Interviewer: The target is a DUF1871 domain-containing protein from Planomicrobium.

Target sequence: MVNEEMNKQAGIIMEEWDPLALGGGMYSNPIIDVIEQLQLLDDPSGLAKQIQSIYQISFGIWIPLEKCVAVSYKLLALKFEAKNII

Starting nanobody, numbered sequentially: EVQLVESGGGLVQPGGSLRLSCAASGVTGSILMAGWFRQAPGKGREFVATHSNQGGISRTNYADSVKGRFTISRDNAGNSVYLQMNSLRAEDTAVYYCLFALDFGDDDDDPYAYWGQGTQVTVSS

The two are predicted to dock like this:
């Protein structure tokens, strides 16, 4: 398992996602929580709901679920590729 | 053209109060979120407080470090945002930036958010 590289790449994906257009470095705390959930979940719908909840707690903003689903697929594709490399 | 004008920063003693103001002009349409971020010397910019409006429902949110001491508010038109900062501590010393986000961002590089130039808040004896 290359969890360190997967976590690094997941962090890049989540910084680039920038769902509130805030710019780099503005999401450090919610991104940490998202990466933790990525370790635990393989279900795109379940991960998307966690992402939505994490950002609502951090910013008081309800990001549309379809945006959360889109980024969850990117994260899970990365996770699947990391498992296959090993 | 959207323009943000910040004011209200300054030098204050510990335990003191300041009120920051930020006025947006040139905004057409609704504002998803307005708020304040800050950047202390040698650190990244961090979330302080936000006021959001989604589907007609207004919400406020605060960083844990400022809860109970800072209060965010907006005027009736929603084009100005304020931060009342009470019980100030040395740790609150930073450049404070206002933010207006007009919509959610996406993979396209269309600007949906605007930042002020920042106002210095210094809490020192």
């Amino acid at each position: 398992m290359v969890n360190e590289e997967m976590n690094k790449q997941a962090g890049i994906i989540m910084e680039e996602w920038d769902p509130l257009a805030l710019g780099g470095g503005m999401y450090s705390n919610p991104i940490i929580d998202v990466i933790e959930q990525l370790q635990l979940l393989d279900d795109p719908s379940g991960l998307a709901k966690q992402i939505q909840s994490i950002y609502q707690i951090s910013f008081g903003i309800w990001i549309p679920l379809e945006k959360c689903v889109a980024v969850s697929y990117k994260l899970l594709a990365l996770k699947f590729e990391a498992k296959n490399i090993i | 053209e959207v323009q943000l004008v910040e004011s209200g920063g300054g030098l204050v003693q510990p335990g003191g109060s300041l009120r920051l103001s930020c006025a947006a002009s040139g905004v057409t349409g609704s504002i998803l979120m307005a708020g304040w971020f800050r950047q202390a010397p040698g650190k990244g910019r961090e979330f302080v407080a936000t006021h959001s409006n989604q589907g007609g429902i207004s919400r406020t949110n605060y960083a844990d470090s400022v809860k109970g001491r800072f209060t965010i508010s907006r005027d009736n038109a929603g084009n100005s945002v304020y931060l009342q900062m009470n019980s100030l501590r040395a740790e609150d010393t930073a450049v404070y930036y206002c933010l207006f986000a007009l919509d959610f961002g996406d993979d396209d590089d269309d600007p949906y958010a605007y930042w002020g130039q920042g106002t210095q808040v210094t809490v020192s004896s």

Designer: Every structure and effect here is predicted, and none rests on measured binding.

Interviewer: The first trial makes Leu99 to Phe, Ala101 to Val and Pro111 to Phe in the binder's CDR3. Does predicted affinity go up or down?

Designer: Up, so this becomes the template, the best design so far. Phe99 keeps leucine's contact with target Leu22. Where alanine and proline made no steady contact, Val101 grazes target Leu20 and Leu22, and Phe111 rests on Leu20. Binder Asp109 gains contacts with target Pro64 and Lys67, while binder Phe104 loses those and Ile61. Fuller coverage of the hydrophobic leucines probably helps, though no single substitution can take the credit.

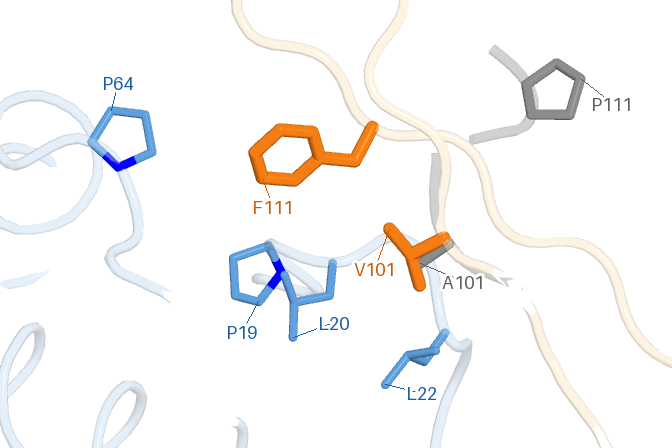
Pro111 to Phe and Ala101 to Val near target Pro19, Leu20, Leu22 and Pro64, with the old binder overlaid on the new pose (old side chains gray, new orange, target blue). Each close-up shows one of several predicted models, with close polar atoms joined by dashes; some don't hold up in repeat predictions, and the text doesn't count them.

Interviewer: Suppose I order Thr50 to Ile, Ser52 to Ala and Arg59 to Trp, in CDR2. Is predicted binding better or worse?

Designer: Worse, so the template stays. Ile50 leans more firmly on target Phe59, and Trp59 spreads across target Ile57 to Gly60. But Ala52 cannot make serine's hydrogen bond to the target's Gly60 backbone, binder Phe47 leaves target Phe59, and binder Asn61 loses its bond to target Ile57. Those losses may outweigh the added packing.

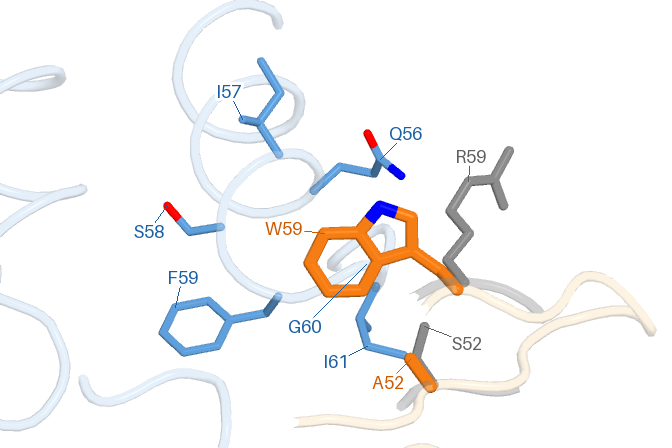
Arg59 to Trp and Ser52 to Ala beside target Gln56 through Ile61.

Interviewer: After Gly55 to Phe with Arg59 to Trp, does the modelled binder hold more or less avidly?

Designer: Less avidly, it seems. Phe55, in CDR2, finds no steady partner, and Trp59 lies against target Gln56, whereas arginine touched Gly60. Binder Asn61 gains a bond to target Ser58, but Phe47 again loses target Phe59. Neither substitution is kept.

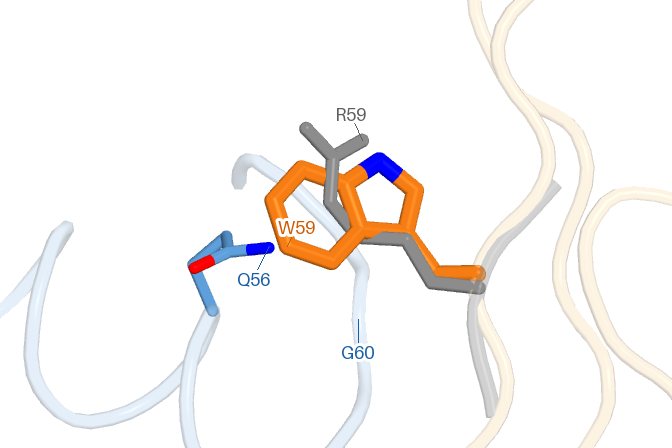
Arg59 to Trp near target Gln56 and Gly60.

Interviewer: Up, down or flat: what do Met33 to Ala, in CDR1, and Gly55 to Phe do to predicted binding?

Designer: Up, and both join the template. Methionine touched target Leu20, Phe59 and Ile61, while alanine touches only Ile61. However, binder Val101 and Phe111 now reach Ile61 too, and Phe55 meets target Trp62. The smaller residue may let its neighbours settle closer, but the pair's effects can't be separated.

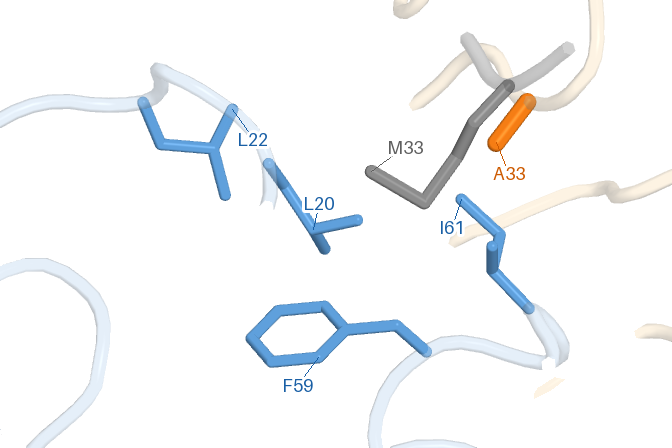
Met33 to Ala among target Leu20, Leu22, Phe59 and Ile61.

Interviewer: Are Ser52 to Gln and Phe111 to Ile a predicted improvement or a liability?

Designer: A severe liability, and no reliable complex emerges. In the template, Ser52 sits against target Gly60, bonding to its backbone, and Phe111 covers target Leu20, Ile61 and Pro64. Glutamine may be too long for the first spot, or isoleucine too small for the second.

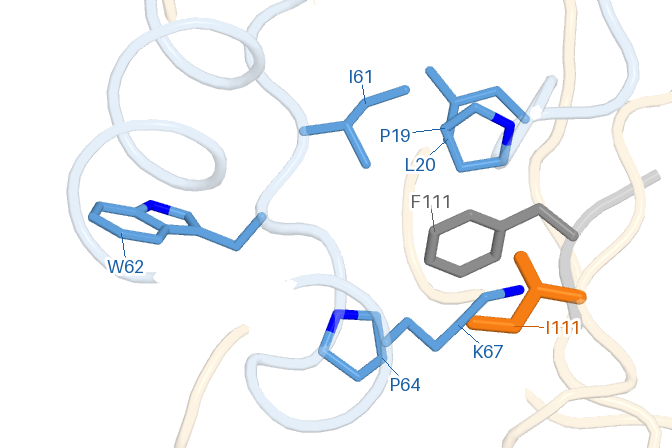
Phe111 to Ile near target Pro19, Leu20, Ile61, Trp62, Pro64 and Lys67.

Interviewer: Pick the word for predicted binding with Ser52 to Gln, Phe99 to Asn and Phe111 to Met: stronger or weaker?

Designer: Far weaker, with the binder's placement again uncertain. Two aromatic rings go, and a polar amide replaces the one against target Leu22. Both this trial and the previous one change positions 52 and 111, so I can't assign the blame.

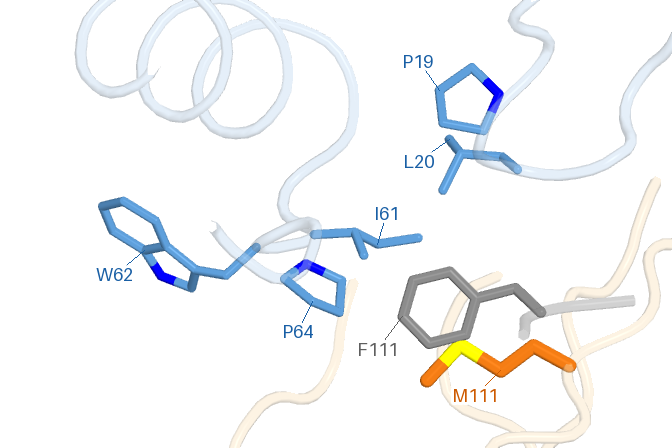
Phe111 to Met, overlaid on the template's pose, near target Pro19, Leu20, Ile61, Trp62 and Pro64.

Interviewer: Do Arg59 to Phe and Val101 to Leu push predicted affinity up or down?

Designer: Down. The phenylalanine only skims the target, as arginine did. Leu101 adds target Leu20 to its Ile61 contact, but binder Phe111 loses Ile61, and framework Trp115 loses its hydrogen bond to the target's Leu22 backbone. Leucine may be crowding its neighbours.

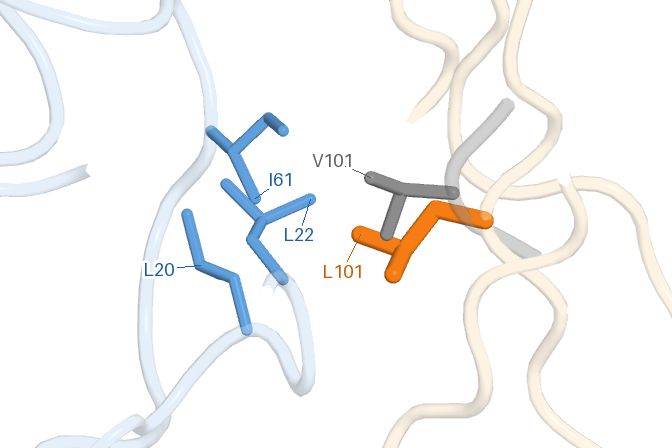
Val101 to Leu among target Leu20, Leu22 and Ile61.

Interviewer: Would a variant with Gln54 to Phe and Val101 to Trp be expected to bind better or worse?

Designer: Much worse, with no trustworthy pose. The template's Gln54, in CDR2, lies against target Ile61 and Trp62 and hydrogen-bonds to the Trp62 backbone, which a phenyl ring cannot do. Tryptophan may also overfill valine's place beside Ile61.

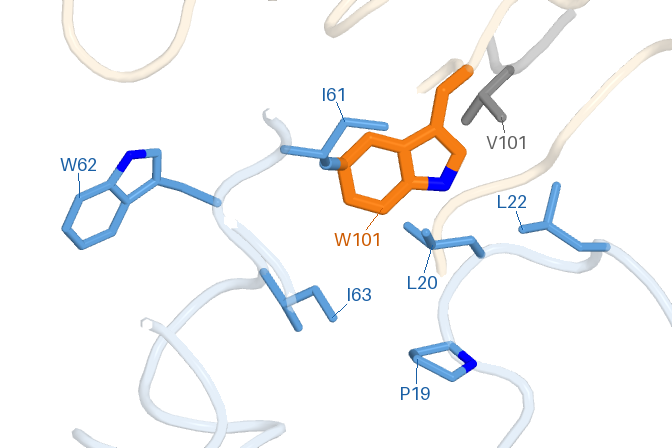
Val101 to Trp near target Pro19, Leu20, Leu22 and Ile61 through Ile63.

Interviewer: After Arg59 to Leu, Phe99 to Ala and Tyr112 to Thr, is modelled binding more or less avid?

Designer: Less avid, it seems. Positions 59 and 112 make only glancing contact before and after. Ala99 hardly reaches target Leu22, which phenylalanine covered, and binder Trp115 loses its bond there. Uncovering that leucine is the likeliest cost.

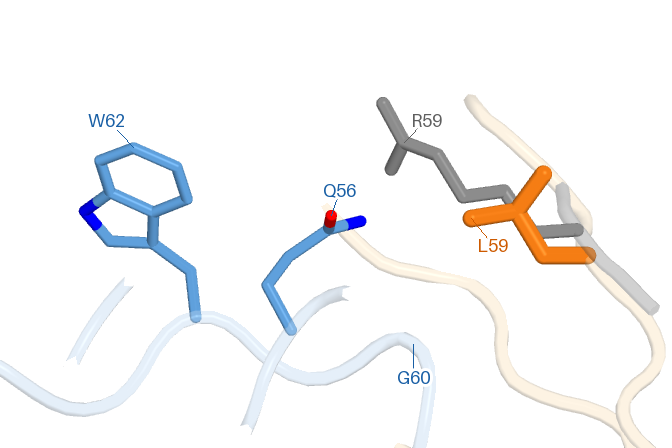
Arg59 to Leu near target Gln56, Gly60 and Trp62.

Interviewer: Up, down or flat in the prediction for Ala33 to Gly with Arg59 to Ser?

Designer: Flat, so the template stands. Gly33 loosens alanine's contact with target Ile61, and Ser59 just brushes target Gly60. Arginine was apparently contributing little.

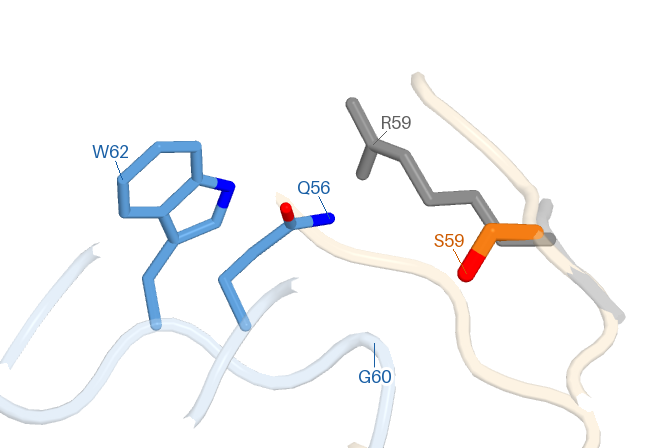
Arg59 to Ser near target Gln56, Gly60 and Trp62.

Interviewer: Are Leu32 to Val, in CDR1, and Val101 to Gln predicted to help, or are they a liability?

Designer: A major liability, leaving no dependable pose. The template's Leu32 only grazes target Ile61, while Val101 presses against it. I suspect the polar glutamine suits that hydrophobic spot poorly, though it isn't tried alone.

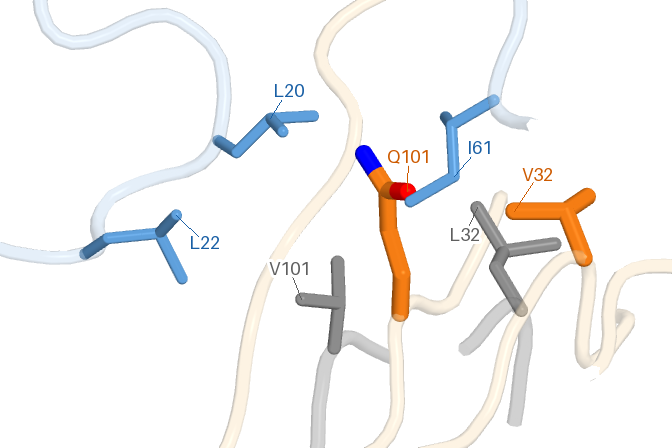
Val101 to Gln and Leu32 to Val near target Leu20, Leu22 and Ile61.

Interviewer: Gln54 to Tyr by itself: is predicted binding stronger or weaker?

Designer: Far weaker, and the complex can't be modelled with confidence. This isolates position 54. Glutamine's slim amide can bond to the target's Trp62 backbone, and a bulky ring probably can't fit the same way. That would also account for the phenylalanine variant.

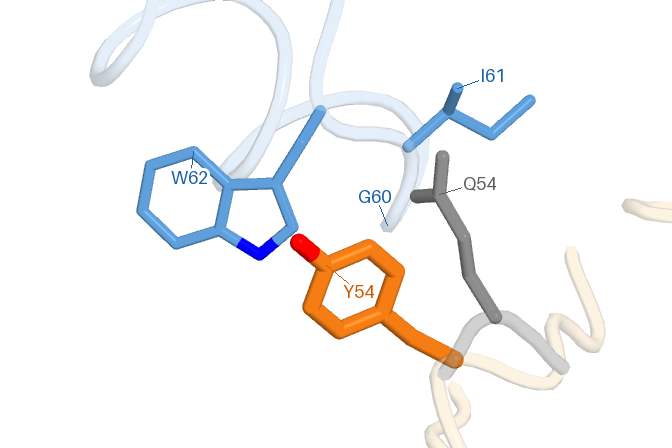
Gln54 to Tyr, overlaid on the template's pose, beside target Gly60, Ile61 and Trp62.

Interviewer: Does Arg59 to Trp alone move predicted affinity up or down?

Designer: Up, making a new template. Arginine only brushed target Gln56 and Trp62. Tryptophan lies against target Ile57 and Gly60 and donates a hydrogen bond to the Ile57 backbone, while binder Asn61 gains one to target Ser58. Having both a broad ring and a donor may set it apart from Phe, Leu and Ser. The earlier trials with Trp59 still had Met33 and carried other substitutions, so its benefit seems to depend on context.

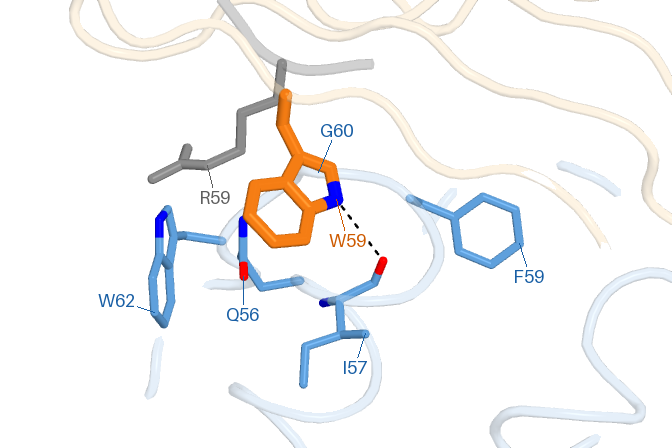
Arg59 to Trp near target Gln56, Ile57, Phe59, Gly60 and Trp62.

Interviewer: If I order Tyr112 to Glu, in CDR3, should I expect better or worse binding?

Designer: Neither; it's predicted to be about the same, and Tyr112 stays. Both side chains merely skim target Leu20 and Ala21, so this edge position seems to tolerate a charge.

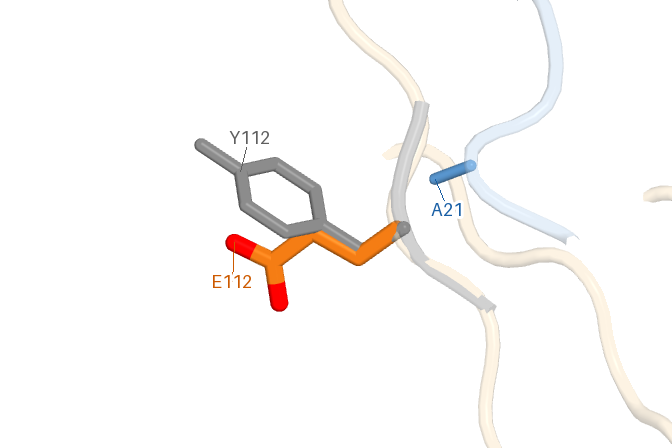
Tyr112 to Glu beside target Ala21.

Interviewer: With Ser52 to Ala alone, does the modelled binder hold more or less avidly?

Designer: Apparently neither, and serine stays. Alanine gives up the hydrogen bond but still nestles against target Gly60. Small size seems to matter more than the hydroxyl, so that lost bond probably doesn't explain the second trial.

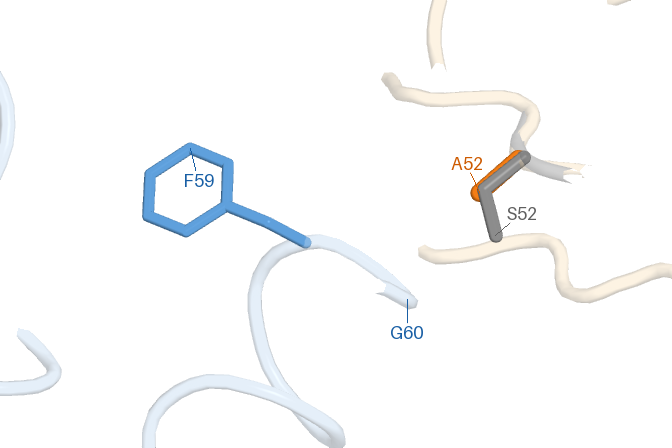
Ser52 to Ala beside target Phe59 and Gly60.

Interviewer: Up, down or flat for predicted binding with Phe104 to Arg and Gly105 to Asp?

Designer: Flat, and neither is kept. Both CDR3 positions touched the target in the starting design, but they have no steady contact in the template or this variant.

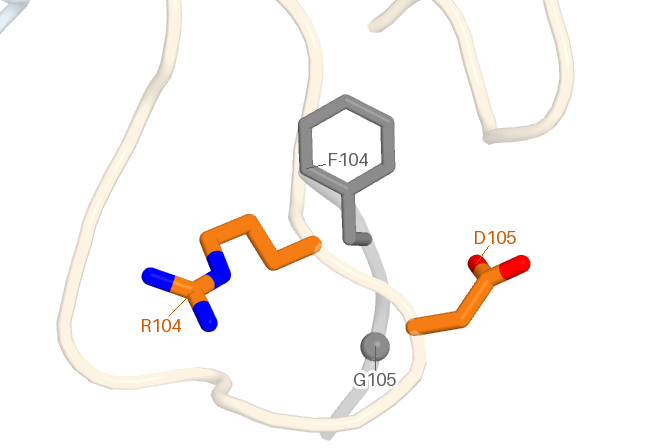
Phe104 to Arg and Gly105 to Asp, with no target residue close enough to draw.

Interviewer: Do Ser30 to Pro, in CDR1, and Asn53 to Val, in CDR2, improve predicted binding, or are they a liability?

Designer: A liability. Neither position steadily touches the target before or after, so direct contacts don't explain it. Binder Phe37 and Thr50 gain contacts, but Trp59 loses its hold on target Ile57, and Ser52 its packing against target Gly60. The loops may shift.

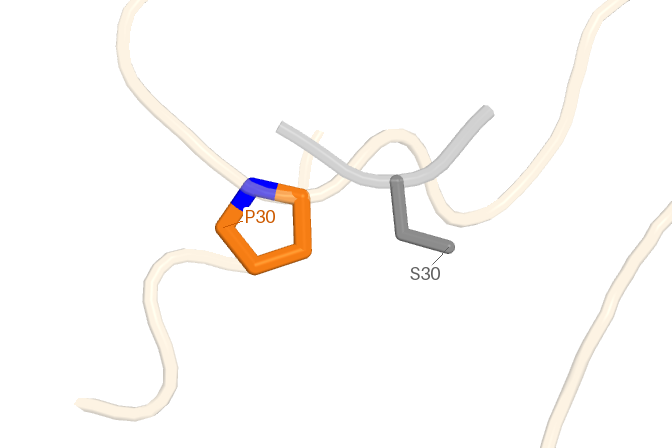
Ser30 to Pro, with no target residue close enough to draw.

Interviewer: Which design comes out best overall?

Designer: The one carrying Met33 to Ala, Gly55 to Phe, Arg59 to Trp, Leu99 to Phe, Ala101 to Val and Pro111 to Phe. Its modelled interface is confident, and it is predicted to bind far better than the start.

Final sequence: EVQLVESGGGLVQPGGSLRLSCAASGVTGSILAAGWFRQAPGKGREFVATHSNQFGISWTNYADSVKGRFTISRDNAGNSVYLQMNSLRAEDTAVYYCFFVLDFGDDDDDFYAYWGQGTQVTVSS

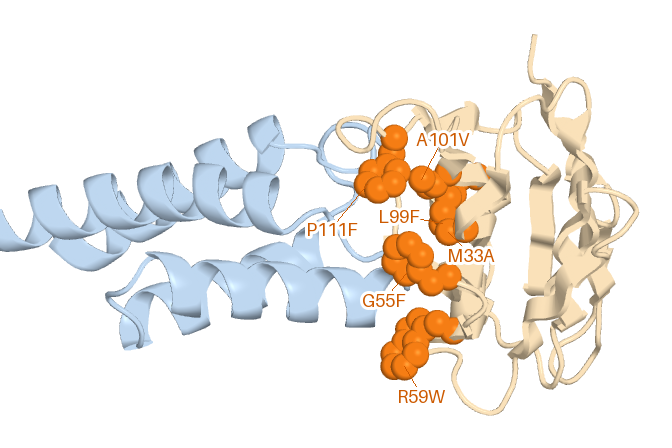
The final complex, with the target pale blue, the binder pale orange and side chains that differ from the start as orange spheres.

Interviewer: What does this target want from a binder?

Designer: The predictions favor hydrophobic cover for the target's Leu20, Leu22 and Ile61, supplied by binder Phe99, Phe111 and a compact Val101, with a small residue at 33. Framework Phe37, Phe47 and Trp115 extend that cover over target Met26, Phe59 and Leu22, and binder Asp110 forms a salt bridge with target Lys67.

Along the target's Ile57 to Trp62, they favor backbone hydrogen bonds from binder Gln54, Trp59 and Asn61, with Ser or Ala at 52 and Phe55 against Trp62. Binder positions 104, 105 and 112 look tolerant.

Avoid aromatic rings at 54. On the less certain evidence of combined substitutions, also avoid glutamine at 52, larger or polar residues at 101, and losing the rings at 99 and 111.